A tryptophan sits on a loop of this target, a DUF488 domain-containing protein, with a histidine beside it and a helical surface of hydrophobic and acidic residues nearby. Our binder is a nanobody directed at this patch. Every structure and binding outcome here is computed, and nothing has been measured.

Target sequence: MDIRLKRAYDHAARSDGPRILVDRIWPRGVAKEDADIAHWLKGLAPSSELRKWFGHDPDRWPGFRDRYFKELKSDGAAEDLDLFRQILKEHKRVTLVFAAKDTDHNNAVALRDFALSDQL

Starting nanobody: QLQLVESGGGLVQAGGSMRLSCAASGTISLYPVGWHRQAPGKQRELVARILFSSTKYDDSVKGRFTISRDNTKNTVYLQMNSLKVEDTAVYYCAASSYVSGGGVPLKSYWGQGTQVTVSS

The predicted pose of the binder on its target:
């Protein structure tokens, strides 16, 4: 299982496999027809409250991961998490698409960590 | 570019059965796939949708129609039983990006349609 990460502002490639947008809001300035998003799983995005609290502060990263993992296990994410499981089952590679500038500390990184751990 | 080709339509007597096929030029499993129909003077309506193992049907066809997928043949089927005159329509296969919570797909691929005519 190969889970890749790519910013929405980087060009889509055929080697990406199915492209899954995991942000709640569409990335500003990205044309929908050019993004080649196969699935927009809004239920996998962190809550607005958690995103605001995190503020992309690296010191808050472990707290963000812990709270985000809790949100992924909640009823609010259950349908989209089930769809995500099915996508991973049917494809050897997927790409999680995200807007954040910080490529090391964002919701897509945390989602990949969640999926590669036994918590998925 | 995903191309879809419907087949299997034609003339059938009320109470009869018919199976429609939707063959795809690309990997159809990347997208939810739906069968839609458009009767004369009416808007196109979703009849059935399949996304992995999840299926959904319009109330007017529940128990009579079955949507299924064969990934090895890259084909989606609509088995139509107990056909009624009101099932007369052009039937279209569509593969569309998925957006959580419903809404307008980001990108859609449509077939040319196949006519189904149910006579009394």
């Amino acid at each position: 299982m190969d889970i890749r990460l790519k910013r929405a502002y980087d060009h889509a490639a055929r080697s990406d496999g199915p492209r899954i947008l995991v942000d709640r809001i569409w990335p500003r300035g990205v044309a929908k027809e050019d993004a080649d998003i196969a699935h927009w799983l809004k239920g996998l995005a962190p809550s607005s409250e958690l995103r605001k609290w995190f503020g992309h502060d690296p010191d808050r990263w472990p707290g963000f991961r812990d709270r985000y993992f809790k949100e992924l296990k909640s009823d609010g994410a259950a349908e989209d998490l089930d769809l995500f499981r099915q996508i991973l089952k049917e494809h050897k590679r997927v790409t999680l698409v995200f807007a954040a500038k910080d490529t090391d500390h964002n919701n897509a990184v945390a989602l990949r960590d969640f999926a590669l751990s036994d918590q998925l | 570019q995903l191309q879809l080709v419907e087949s299997g339509g034609g003339l059938v007597q009320a109470g009869g059965s018919m199976r429609l096929s939707c063959a795809a030029s690309g990997t159809i499993s990347l997208y939810p796939v739906g069968w839609h129909r458009q009767a004369p003077g009416k808007q196109r309506e979703l009849v059935a949708r399949i996304l992995f193992s999840s299926t959904k049907y319009d109330d007017s066809v529940k128990g009579r129609f079955t949507i299924s997928r064969d990934n090895t043949k890259n084909t989606v089927y609509l088995q139509m039983n107990s056909l009624k005159v009101e099932d007369t329509a052009v039937y279209y296969c569509a593969a569309s990006s998925y957006v959580s919570g419903g809404g307008v797909p980001l990108k859609s691929y449509w077939g040319q349609g196949t006519q189904v005519t149910v006579s009394s």

Numbering runs sequentially along each chain, not by an antibody scheme. In the starting model, the binder's CDR3 lies along the target loop, where its Tyr98 and Ser100 form backbone hydrogen bonds with that tryptophan, Trp40. Binder Leu106 rests against target Trp26, Lys32, Ile37 and Trp40, while Phe52 in CDR2 covers the helical surface. Each variant is built from the best design so far, called the reference, and compared with it.

## Positions 52 and 54

Valine in place of Phe52, with threonine in place of Ser54, probably improves binding in the model. The CDR2 phenylalanine touches target His39, Leu83, Gln86, Ile87 and Glu90, whereas valine reaches only Gln86 and Glu90. Thr54 grazes Gln86, and binder Pro32 settles against target His39. These contacts don't readily explain the gain, and neither substitution can claim it alone. Both carry forward.

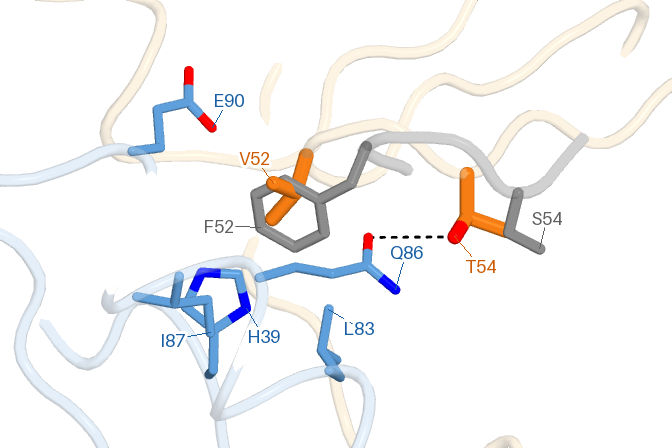
Valine in place of Phe52 and threonine in place of Ser54, with old side chains gray, new ones orange, and target His39, Leu83, Gln86, Ile87 and Glu90 blue. Throughout, dashed lines are the polar contacts of just the one model drawn; the discussion ignores those that don't recur across predictions.

## Positions 97 and 98

With threonine in place of Ser97 and isoleucine in place of Tyr98, affinity is expected to decrease. Position 97 still touches target Ala38. Isoleucine, however, loses the tyrosine's contact with target Leu41 and its backbone hydrogen bond to Ala38. Adjacent β-branched residues may fit this stretch of CDR3 poorly, and the reference stands.

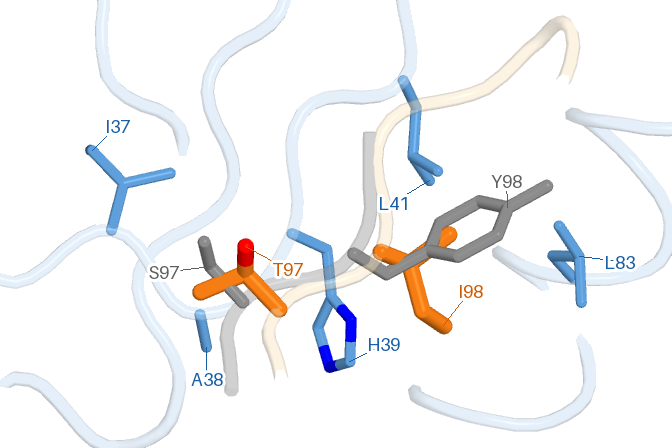
Threonine in place of Ser97 and isoleucine in place of Tyr98, near target Ala38, His39, Leu41 and Leu83.

## Positions 52 and 106

Phenylalanine in place of Val52, with isoleucine in place of Leu106, yields a looser predicted binder. Isoleucine keeps the leucine's partners, and the restored ring adds target Ile87. Elsewhere, hydrogen bonds disappear between binder Ser53 and target Gln86, and between binder Tyr31 and target Asp36. Either substitution could be responsible, and neither is kept.

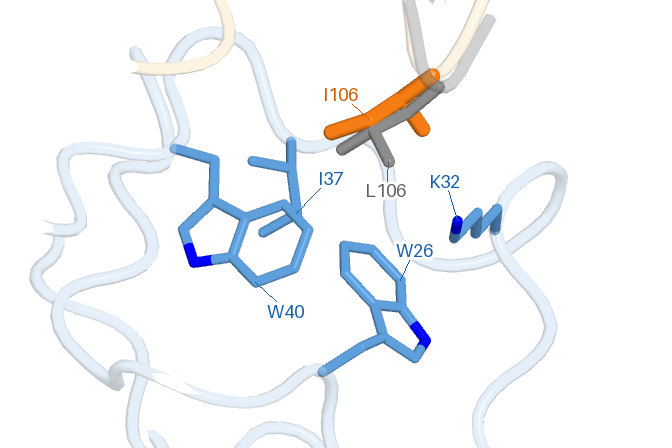
Isoleucine in place of Leu106, among target Trp26, Lys32, Ile37 and Trp40.

## Positions 52 and 53

Phenylalanine in place of Val52, now with glycine in place of Ser53, gives weaker modelled binding than the reference. The ring touches target Leu83 and Gln86 but misses Glu90. Glycine gives up the serine's hydrogen bond to Gln86 and may also make CDR2 floppier.

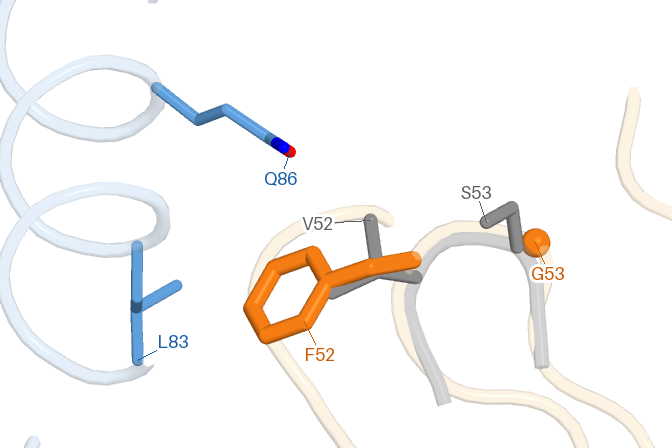
Phenylalanine in place of Val52 and glycine in place of Ser53, by target Leu83 and Gln86, with the old binder overlaid on the new pose.

## Position 32

With tryptophan in place of Pro32, predicted affinity falls. The CDR1 proline leans on target His39, but tryptophan finds no steady partner, and neighbouring Tyr31 lets go of target Asp36 and Ala38. A salt bridge does appear between binder Lys107 and Asp36. The indole may simply be too bulky for this spot.

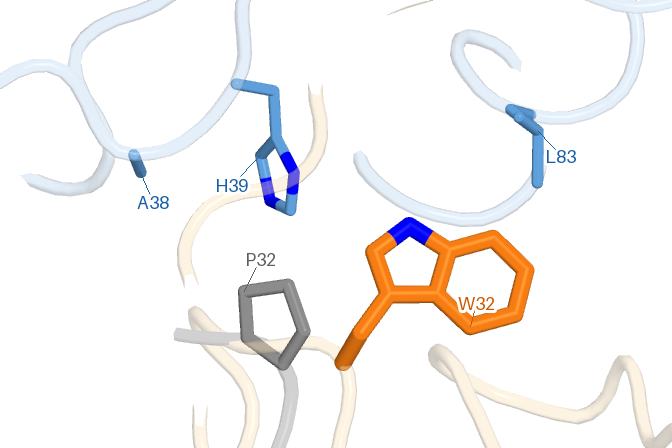
Tryptophan in place of Pro32, with target Ala38, His39 and Leu83.

## Positions 54 and 100

Valine in place of Thr54, with threonine in place of Ser100, is predicted to be detrimental to binding. Position 54 still only brushes target Gln86. Thr100 preserves the serine's hydrogen bonds to target Trp40, Lys42 and Asp80, and even adds packing. The contacts leave this loss unexplained.

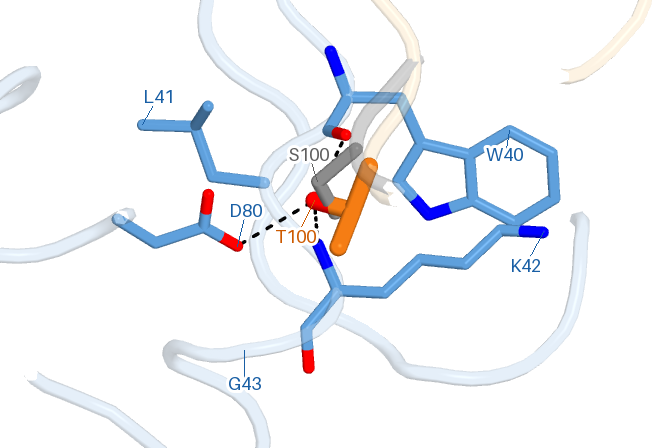
Threonine in place of Ser100, beside target Trp40, Lys42 and Asp80.

## Positions 97 and 99

Phenylalanine in place of Ser97, with tyrosine in place of Val99, is expected to impair binding severely. The original residues lie against target Ala38 and Trp40 respectively, while the variant cannot be placed reliably on the target. Two large rings might crowd the close approach of the backbones, though there is no dependable structure to confirm it.

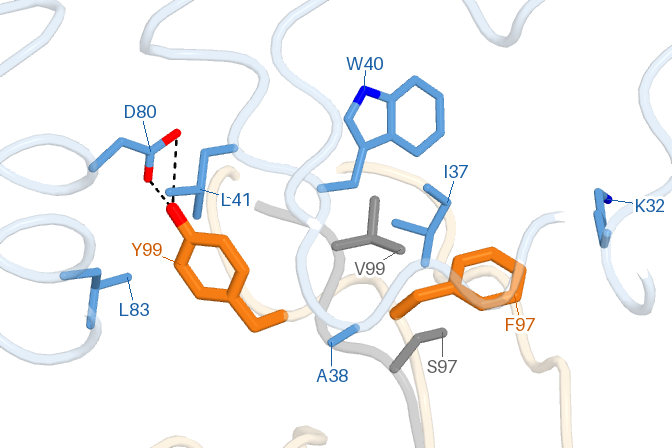
Phenylalanine in place of Ser97 and tyrosine in place of Val99, with target residues including Ala38 and Trp40.

## Methionine at 98

Methionine in place of Tyr98 yields a much looser binder in the prediction. The backbone hydrogen bonds to target Ala38 and Trp40 survive, as does contact with Leu83, but the side chain trades target Leu41 for His39. Backbone pairing alone seems insufficient, and a flexible chain is probably a poor stand-in for the flat phenol ring.

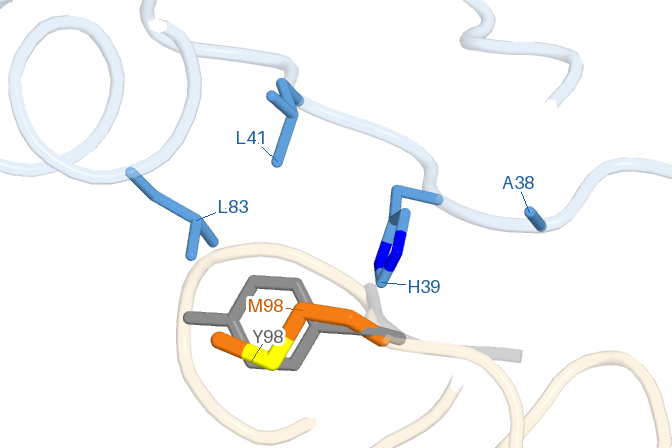
Methionine in place of Tyr98, near target Ala38, His39, Leu41 and Leu83.

## Serine at 98

Serine in place of Tyr98 gives far weaker computed binding than the reference. It merely skims target Ala38, His39 and Trp40, losing both the backbone hydrogen bonds and the packing against Leu41 and Leu83. A hydroxyl without tyrosine's reach and bulk apparently does little here.

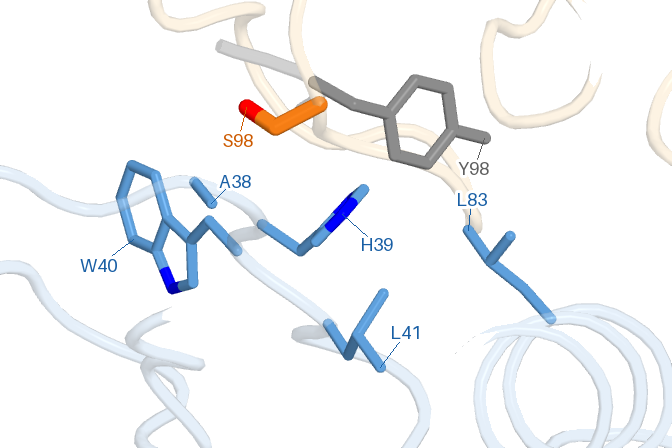
Serine in place of Tyr98, with target Ala38, His39, Trp40, Leu41 and Leu83.

## Alanine at 32

With alanine in place of Pro32, predicted affinity rises. Alanine makes no steady target contact itself, but the nanobody shifts. Binder Ser29 gains a hydrogen bond to target Glu90, and binder Leu30 leaves target Pro18 to pack against His39 and Leu83. Tyr31 loses the same contacts as in the tryptophan variant, so that loss alone cannot explain either result. A small residue may let CDR1 settle in a way a bulky one cannot.

This becomes the reference. In its pose, binder Arg49 and Lys56 form salt bridges with target Glu79, and binder Tyr98 hydrogen-bonds to target Glu79 and Asp80.

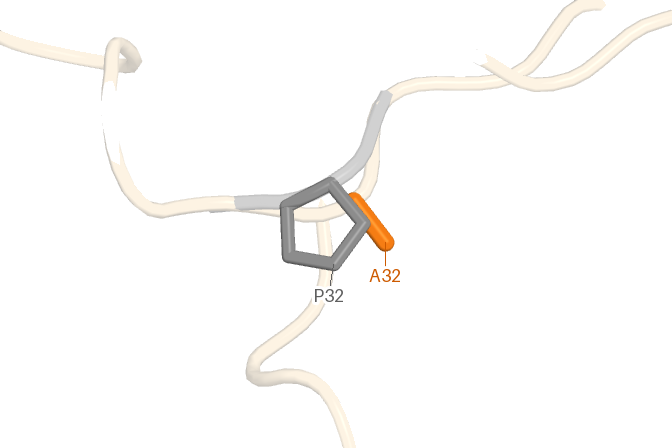
Alanine in place of Pro32, with the old binder overlaid on the new pose.

## Position 106

Isoleucine in place of Leu106, this time alone, is predicted to be strongly detrimental. Leucine nestles against target Trp26, Lys32 and Ile37, whereas its isomer holds no steady contact. The two are equal in size and similarly greasy, so the position of the branch probably matters in this pose.

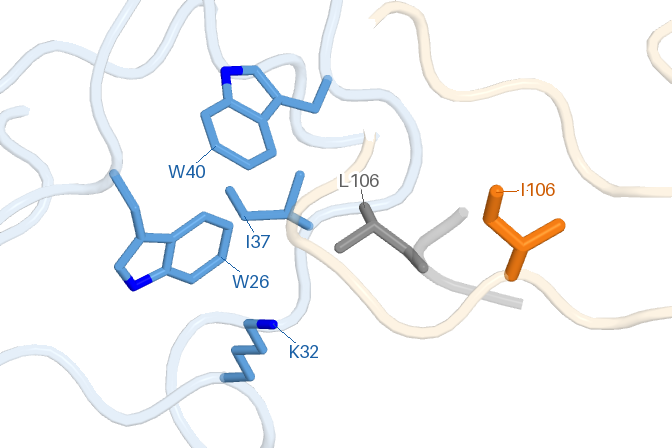
Isoleucine in place of Leu106, with target Trp26, Lys32, Ile37 and Trp40.

## Positions 98 and 106

Arginine in place of Tyr98, with valine in place of Leu106, greatly impairs modelled binding. Arginine forms salt bridges with target Glu79 and Asp80 and still touches Leu83. But Val106 loses hold of the target, the pose shifts, and binder Lys56 parts from Glu79. Attractive new charge pairs do not guarantee a net gain, although the blame cannot be split between these substitutions.

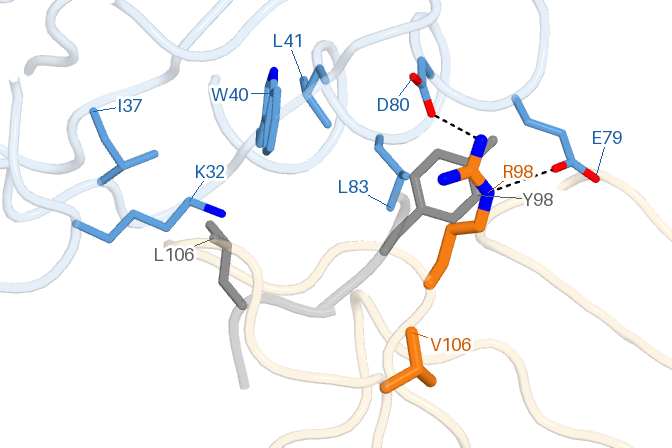
Arginine in place of Tyr98 and valine in place of Leu106, with target residues including Ile37, Glu79, Asp80 and Leu83.

## Position 30

With arginine in place of Leu30, affinity is expected to decrease. Leucine lies among target His39, Leu83, Gln86, Ile87 and Glu90. Arginine instead touches target Ala38 and pairs with Asp36. The binder shifts, gaining some polar contacts but losing those of its Arg49 and Leu51 with target Glu79. A charged side chain probably suits the leucine's partly hydrophobic niche poorly.

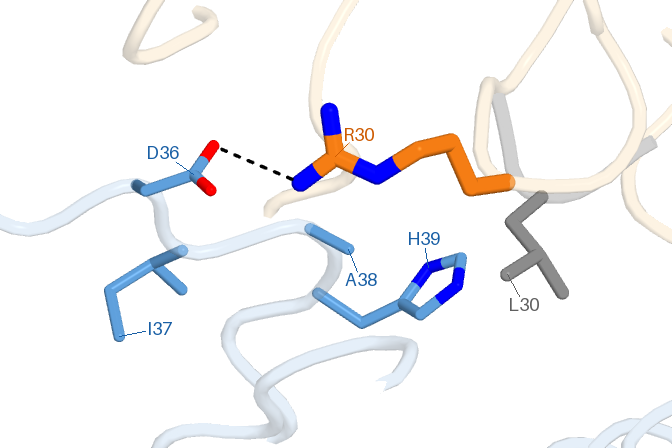
Arginine in place of Leu30, near target Asp36, Ile37, Ala38 and His39, with the old binder overlaid on the new pose.

## Positions 51 and 106

Valine in place of Leu51, with phenylalanine in place of Leu106, yields a far looser predicted binder. Leu51 presses on target Glu79 and Leu83, while the shorter valine only grazes Glu79 and Asp82. Phe106 finds no lasting contact, and the salt bridge from binder Lys56 goes too. Both ends of the interface seem to suffer.

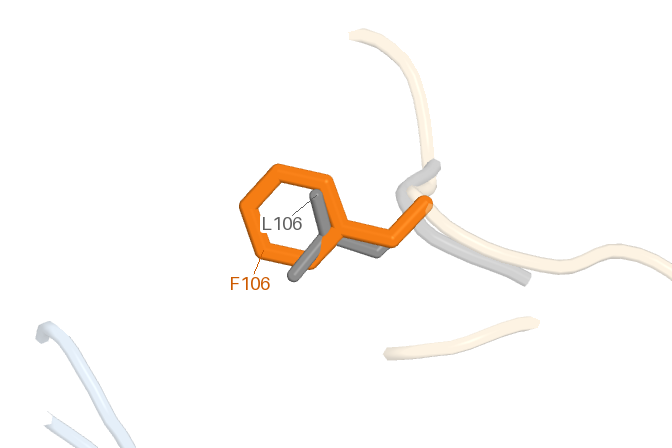
Phenylalanine in place of Leu106, with the old binder overlaid on the new pose.

## Positions 56 and 100

Asparagine in place of Lys56, with tyrosine in place of Ser100, gives much weaker predicted binding than the reference. No trustworthy arrangement of the complex emerges. Neutral asparagine cannot reproduce the salt bridge to target Glu79, and tyrosine may not fit where serine hydrogen-bonds to the backbone of target Gly43.

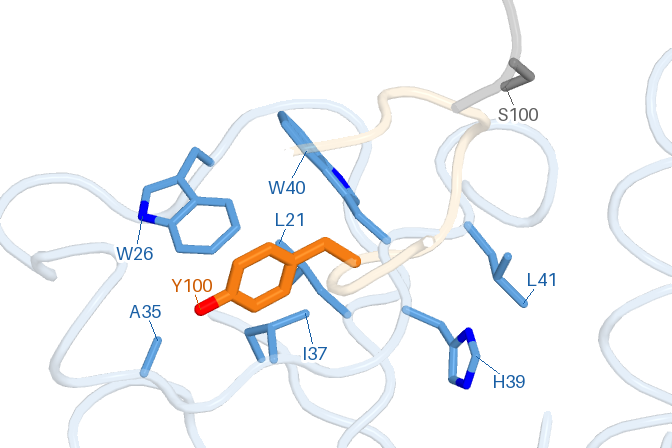
Tyrosine in place of Ser100, overlaid on the earlier pose, with target residues including Trp26, Ile37, His39 and Trp40.

## Positions 54 and 99

With serine in place of Thr54 and threonine in place of Val99, computed affinity falls sharply. Locally little changes: position 54 loses its faint contact with target Glu79 and Asp82, and Thr99 rests on target Trp40. The pose moves, however, taking binder Leu30 away from target Leu83, Gln86 and Ile87 and back to its starting partners Pro18 and His91. Losing that grip on the helix may account for the drop.

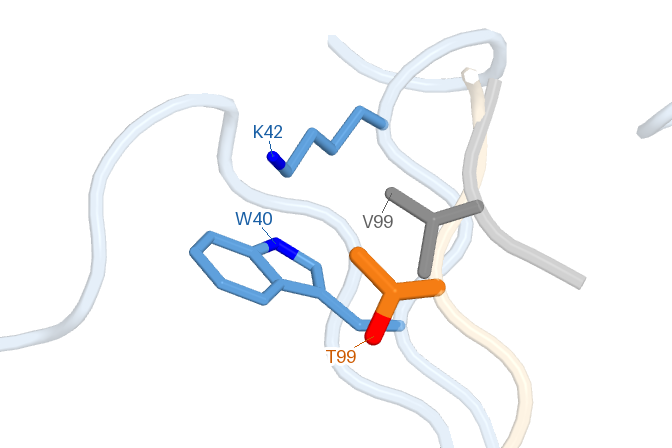
Threonine in place of Val99, beside target Trp40 and Lys42.

## Positions 97 and 103

Valine in place of Ser97, with serine in place of Gly103, is predicted to benefit binding. Neither position has a steady partner in the reference. Now Val97 brushes target Ala38 and His39, and Ser103 hydrogen-bonds to target Lys42. Binder Val99 and Leu106 gain packing on target Trp40 and His39 respectively, although Tyr98 loses target Asp80. CDR3 may sit more snugly along the target loop, and both substitutions are kept, with the credit going to the pair.

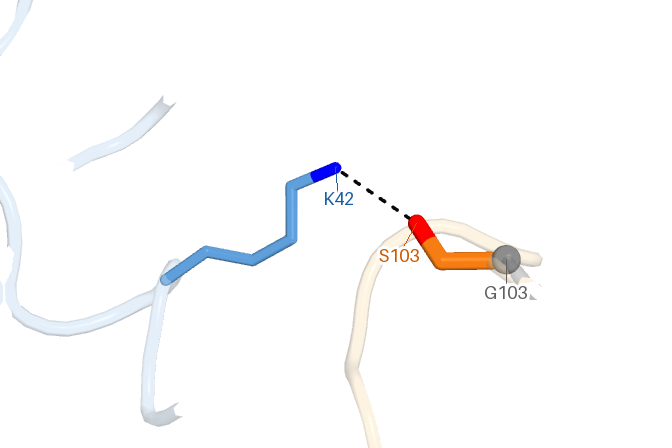
Serine in place of Gly103, beside target Lys42.

## What the target wants

That last variant is the best overall, with predicted binding far better than the start. It carries Ala32, Val52, Thr54, Val97 and Ser103, and its interface is modelled with confidence.

Final nanobody: QLQLVESGGGLVQAGGSMRLSCAASGTISLYAVGWHRQAPGKQRELVARILVSTTKYDDSVKGRFTISRDNTKNTVYLQMNSLKVEDTAVYYCAASVYVSGGSVPLKSYWGQGTQVTVSS

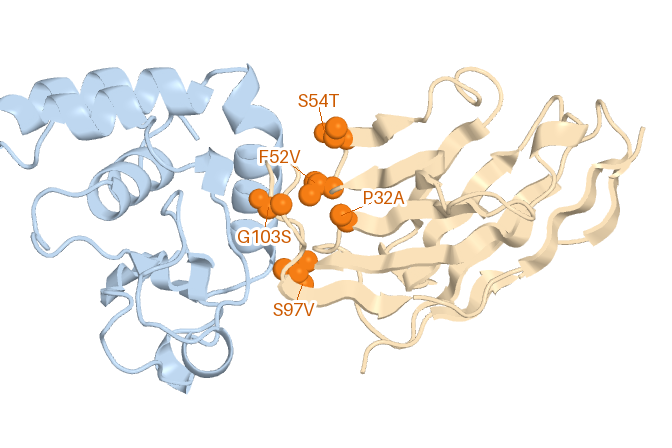
The final complex, with the target pale blue, the binder pale orange and side chains that differ from the start as orange spheres.

The predictions favor a binder that spans the helical surface and the Trp40 loop. Hydrophobic side chains at binder positions 30, 51 and 52 gather around target Leu83, joined by a tyrosine at 98. Polar partners meet the acidic rim: binder Arg49, Lys56 and Tyr98 for target Glu79, Ser100 for Asp80, Ser53 for Asp82, and Ser29 for Glu90.

Along the loop, they favor valine at 99 and leucine at 106 against target Trp40, with small serines at 100 and 103 reaching target Gly43 and Lys42. Alanine at 32 appears to help indirectly, through the pose.

They disfavor every tested replacement of Tyr98 or Leu106, arginine at 30, and bulky rings at 32, 52, 97, 99 and 100. Of the ring warnings, only the one at 32 rests on a single substitution, so the others deserve more caution.